# Nanobody replacements at a nonpolar site on a polyketide cyclase

This site on a Mycobacteriales polyketide cyclase posed a problem of shape. Its strands, loops and helices presented mostly nonpolar side chains, leaving a binder few polar partners beyond the backbone. The structures and outcomes below all came from computer models evaluated at the interface, with nothing measured.

Target sequence: MAFDLEPFDESYFDSAPMTYVIDVNIPVTPEKAWAEFTRQNTLDWCRALKSVRYTSPEPYAVGTTRSVALAPGFITMDERFFLWDEDSSTSTYKHAFHGVRASIPGLKKFGEYTEVSPTDSGSRLVWKFAMELGGVGLPSFLSGPISSGAFGTVKNDTVRYFTQR

Starting nanobody: QVQLVQSGGGLVQAGGSLRLSCAASVRNAIVLLMGWYRQAPGKQRELVADIWYVGVTRYADSGKGRFTISRDNAKNTVYLQMNRLKPEDTAVYYCHALYVSGGFGEAWGQGTQVTVSS

Residues are numbered sequentially along each chain, without an antibody numbering scheme. Each design was made from, and compared with, the best so far, called the parent. The first parent had no reliably modelled binding position.

## Leu32→Met

The binder's Leu32, in CDR1, had no contacts that could be assigned. With methionine there, the rank was essentially unchanged, and the parent stayed. Met32 lay against the target's Leu133 and Leu138, apparently without adding a net advantage.

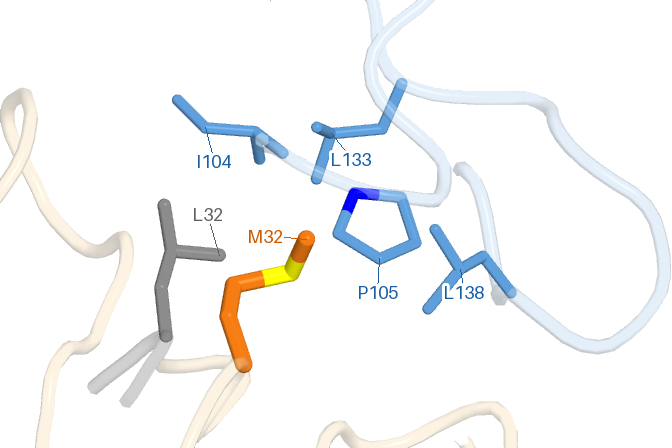
Leu32→Met near target Leu133 and Leu138, with the old side chain gray, the new one orange and target residues blue. Only one of the repeated predictions is pictured each time, with dashes for its possible hydrogen bonds; the description keeps to bonds found in a majority of the models.

## Tyr53→Pro

In CDR2, the binder's Tyr53 likewise had no known partners. The proline design ranked lower and was dropped. Its placement was also uncertain, so contacts offered no explanation, although proline removes an aromatic ring and restricts the backbone.

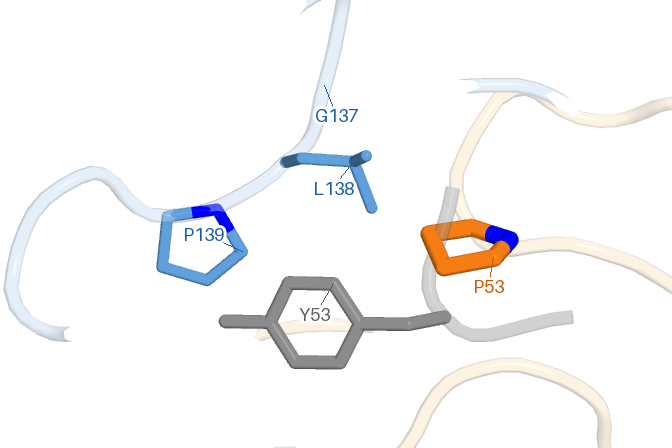
Tyr53→Pro with target Gly137, Leu138 and Pro139.

## Leu33→Ile

This replacement moved a branch closer to the binder's CDR1 backbone, at a leucine whose contacts were undefined. Predicted affinity decreased, and the leucine stayed. Neither model docked convincingly, leaving the cause open.

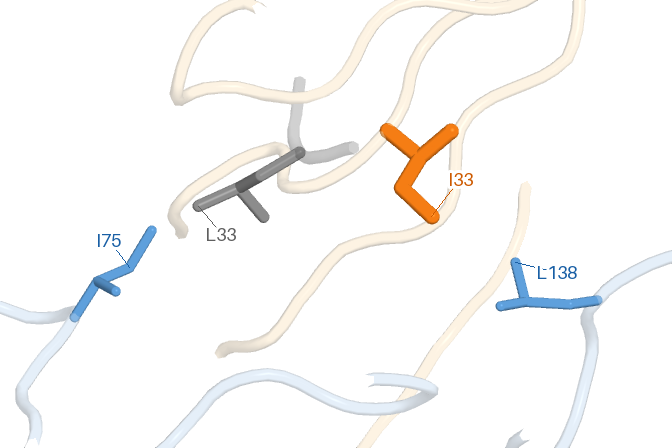
Leu33→Ile with target Ile75 and Leu138.

## Ile30→Phe + Gly103→Phe

Neither the binder's Ile30 in CDR1 nor its Gly103 in CDR3 had established contacts. Together, the replacements were predicted to strengthen binding, and this design became the parent.

The nanobody now had a defined position. Its Phe30 met the target's Leu133, Leu138, Pro139 and Leu142, while Phe103 nestled among the target's Ala48, Leu49, Leu70, Phe110, Phe129 and Val154. Burying rings in these nonpolar patches probably anchored the loops, though their separate contributions were unknown.

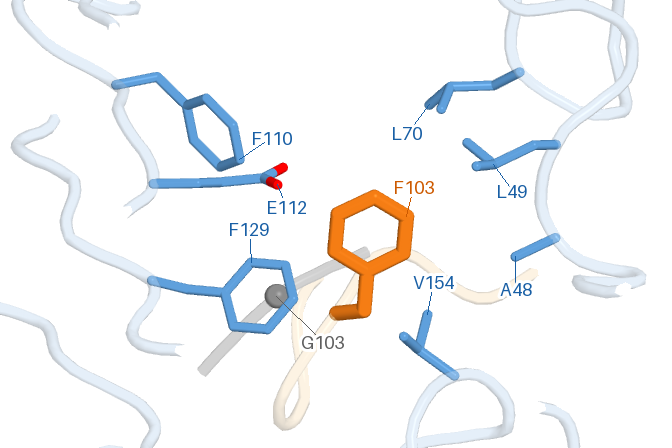
Gly103→Phe among target Ala48, Leu49, Leu70, Phe110, Glu112, Phe129 and Val154.

## Tyr53→Ile + Phe104→Arg

The binder's Tyr53 hydrogen-bonded to the backbone of target Gly106 and Gly134 and rested against Leu133. Its Phe104, in CDR3, touched the target's Leu70 and Ile104.

The pair ranked far lower and was discarded. No dependable docking remained. Isoleucine's side chain cannot hydrogen-bond, and arginine brought charge to a greasy surface, so either or both could have been responsible.

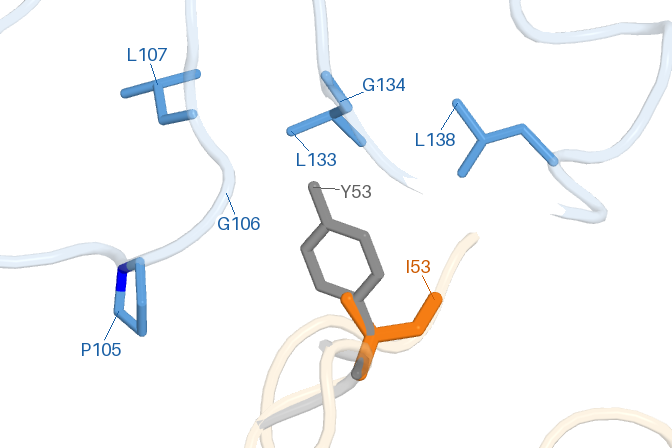
Tyr53→Ile laid onto the parent's pose, with target Pro105, Gly106, Leu107, Leu133, Gly134 and Leu138.

## Tyr53→Trp

The same binder tyrosine, with its backbone hydrogen bonds and contact with target Leu133, was exchanged for tryptophan. The modelled interaction got stronger, and the replacement was carried forward.

Trp53 kept the hydrogen bond to target Gly134, gave up the one to Gly106, and spread across Ile104, Gly106 and Leu133. Elsewhere, binder Val100 left target Met131. The broader ring probably covered more surface while still supplying a hydrogen-bond donor, neither of which proline or isoleucine could do.

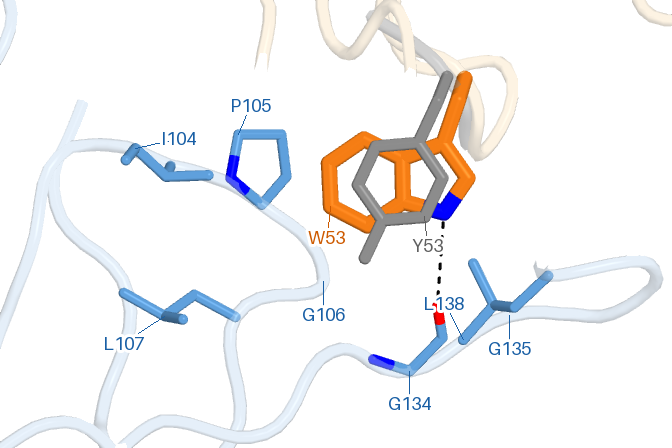
Tyr53→Trp with target Ile104, Pro105, Gly106, Leu107, Gly134 and Leu138.

## Ser101→Leu

The binder's Ser101, in CDR3, formed a backbone-to-backbone hydrogen bond with target Ala150. Leucine left predicted affinity about level and was not kept. It only grazed the target's Ser148 and Ala150, and the hydrogen bond was no longer seen, suggesting that this position contributed little.

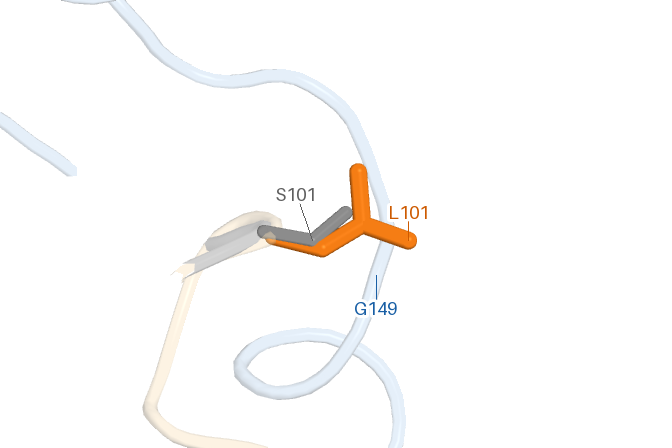
Ser101→Leu beside target Gly149.

## Leu98→Phe

In the parent, CDR3 residue Leu98 touched the target's Ile75. The phenylalanine design ranked higher and became the new parent.

Phe98 retained that contact and reached target Leu70 and Pro72. Other contacts appeared too: binder Trp53 with target Pro105, binder Arg58 with target Phe74, and binder Val100 with target Met131. The larger ring seemed to fill spare room and seat the whole interface more closely.

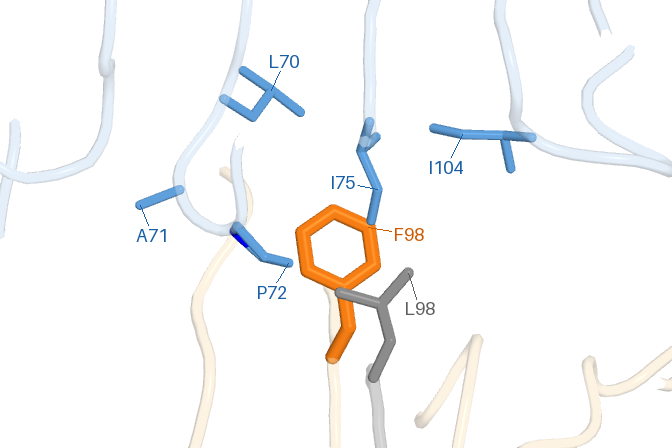
Leu98→Phe with target Leu70, Ala71, Pro72, Ile75 and Ile104.

## Leu33→Ile + Arg58→Ala

The binder's Leu33 and its CDR2 residue Arg58 both leaned against target Phe74. Replacing them sharply decreased predicted affinity, so the parent stood. The model no longer settled on a binding position. Reshaping one side chain and truncating the other may have uncovered Phe74, but Leu33→Ile had already ranked lower alone, so the alanine's share was unclear.

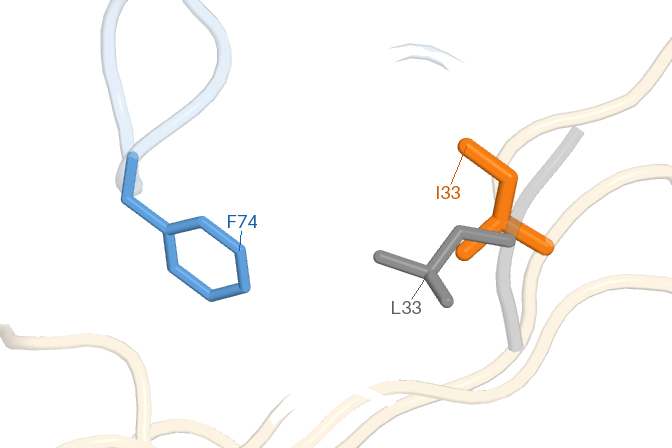
Leu33→Ile beside target Phe74.

## Leu32→Phe

The binder's Leu32 now lay against target Leu133. Phenylalanine was predicted to weaken binding greatly and was rejected.

The nanobody shifted, bringing Phe32 onto target Ile75 and Phe98 onto target Phe74. Binder Trp52, Trp53 and Arg58 lost their respective contacts with target Ile75, Pro105 and Phe74. Since flexible methionine had been tolerated in an earlier parent, the rigid ring probably fitted this space poorly.

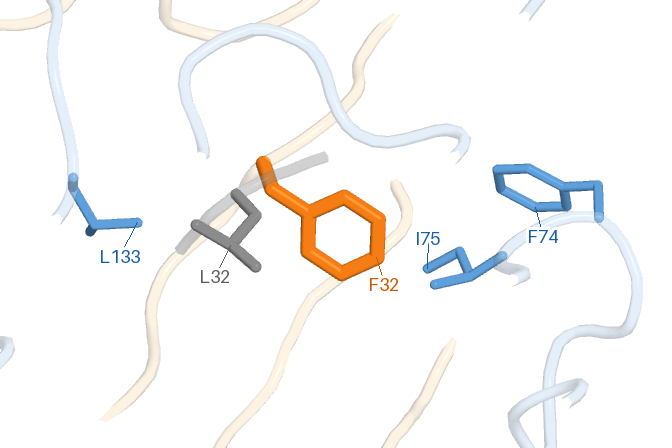
Leu32→Phe with target Phe74, Ile75 and Leu133.

## Phe104→Leu

The binder's Phe104 sat among target Leu70, Ile104, Phe110 and Met131. With leucine, the modelled interaction got much weaker, and phenylalanine was retained.

Leu104 merely brushed target Leu70 and Ala150. Binder Val54 gained target Gly106, but the contacts of binder Trp53, Arg58 and Phe98 with target Pro105, Phe74 and Leu70, respectively, disappeared. Nonpolar character alone appeared insufficient: the pocket seemed to need a ring's size and shape, consistent with the earlier arginine design.

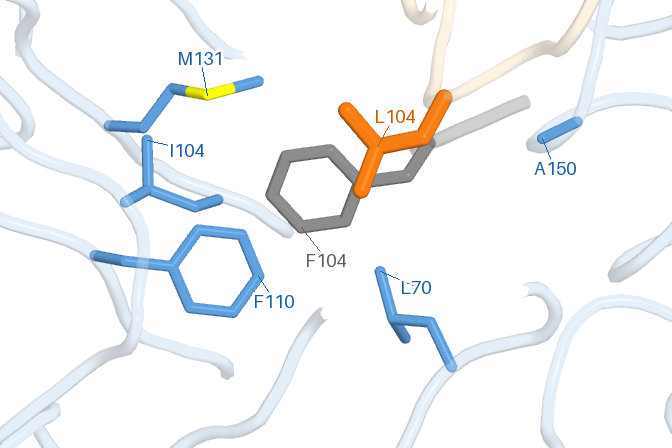
Phe104→Leu with target Leu70, Ile104, Phe110, Met131 and Ala150.

## Val54→Thr + Tyr99→Leu

In CDR2, the binder's Val54 touched target Pro105, while Tyr99 in CDR3 had no consistent partner. This design ranked about even with the parent, which was kept.

Thr54 stayed on Pro105, and binder Leu99 and Val2 reached target Phe151. Binder Trp53 traded its hydrogen bond to target Gly134 for one to the Pro105 backbone and lost its packing against Ile104 and Pro105. The gains and losses may have cancelled.

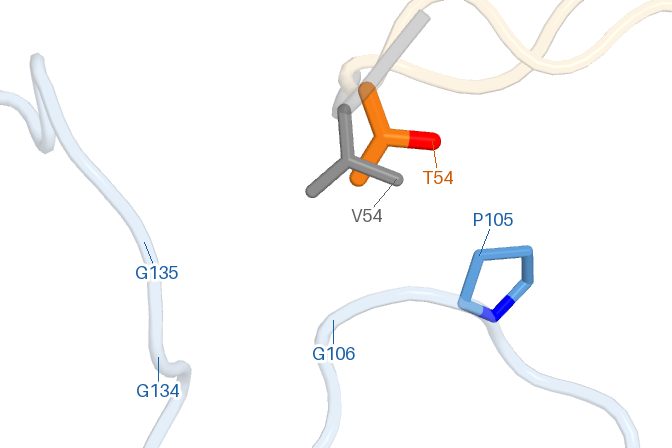
Val54→Thr with target Pro105, Gly106, Gly134 and Gly135.

## Ala29→Gly + Val100→Ile

The binder's Ala29, in CDR1, skimmed target Phe141, and its Val100, in CDR3, contacted target Met18 and Met131. Predicted affinity hardly moved, and neither replacement was adopted. Both new residues kept the same partners, suggesting that a methyl group more or less mattered little here.

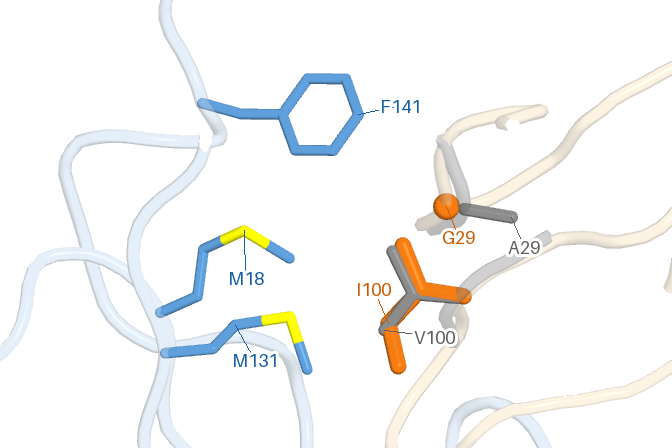
Ala29→Gly + Val100→Ile with target Met18, Met131 and Phe141.

## Ala29→Phe + Phe103→Asn

Binder Ala29 had only marginal contact with target Phe141, whereas binder Phe103 occupied the pocket lined by target Leu49, Phe110, Phe129 and their neighbours. The design ranked far lower and was set aside.

Phe29 still scarcely reached Phe141, and Asn103 lay outside the pocket, against target Gly149 and Ala150. Binder Leu32, Arg58 and Phe98 also separated from target Leu133, Phe74 and Pro72, respectively. Exchanging a buried ring for a small polar amide was the likelier cause, though it was not tested alone.

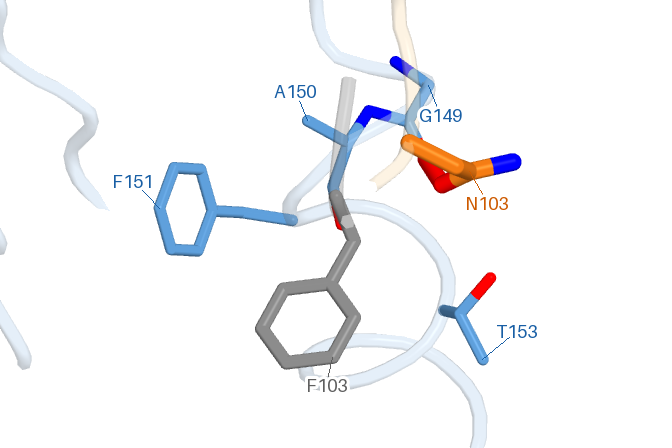
Phe103→Asn with the parent laid onto the new pose, showing target Gly149, Ala150, Phe151 and Thr153.

## Phe30→Leu

The binder's Phe30 covered target Leu133, Leu138, Pro139 and Leu142. Leucine was predicted to leave binding about the same, and the parent remained. Leu30 touched only Leu133, and binder Leu32 lost its contact with that residue. The reduced packing did not account for the steady rank, but the ring appeared dispensable.

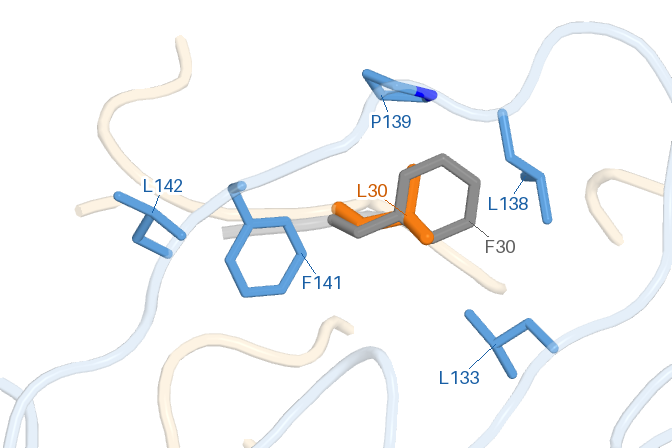
Phe30→Leu with target Leu133, Leu138, Pro139, Phe141 and Leu142.

## Ile30→Phe + Tyr53→Trp + Leu98→Phe + Gly103→Phe

The best design carried these four replacements. It ranked far higher than the start and had a confidently predicted interface.

Final nanobody: QVQLVQSGGGLVQAGGSLRLSCAASVRNAFVLLMGWYRQAPGKQRELVADIWWVGVTRYADSGKGRFTISRDNAKNTVYLQMNRLKPEDTAVYYCHAFYVSGFFGEAWGQGTQVTVSS

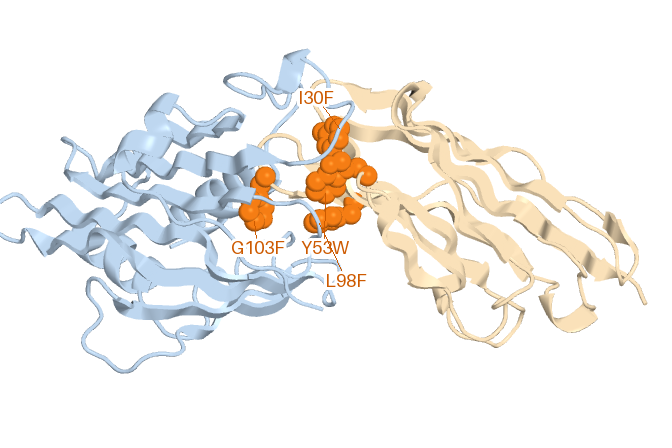
The final complex, with the target pale blue, the binder pale orange and side chains that differ from the start as orange spheres.

## What the target wanted

The predictions favored aromatic side chains in CDR3: binder Phe103 toward target Leu49, Phe110 and Phe129, binder Phe104 between target Leu70 and Met131, and binder Phe98 against target Pro72 and Ile75. In CDR2, they favored tryptophan at position 53, combining broad packing with a hydrogen bond to the target's Gly134 backbone. Binder Trp52 added contact with target Ile75, Ile104 and Pro105, but was never varied.

In CDR1, binder position 30 accepted phenylalanine or leucine, position 32 suited a non-aromatic hydrophobic chain, and position 33 preferred leucine to isoleucine. Binder positions 54 and 99 to 101 tolerated the replacements tried without a predicted gain.

The models argued against phenylalanine at binder position 32, proline at 53 and leucine at 104. Less directly, from paired replacements, they also disfavored polar or charged residues at 103 and 104, and disturbing the cover over target Phe74.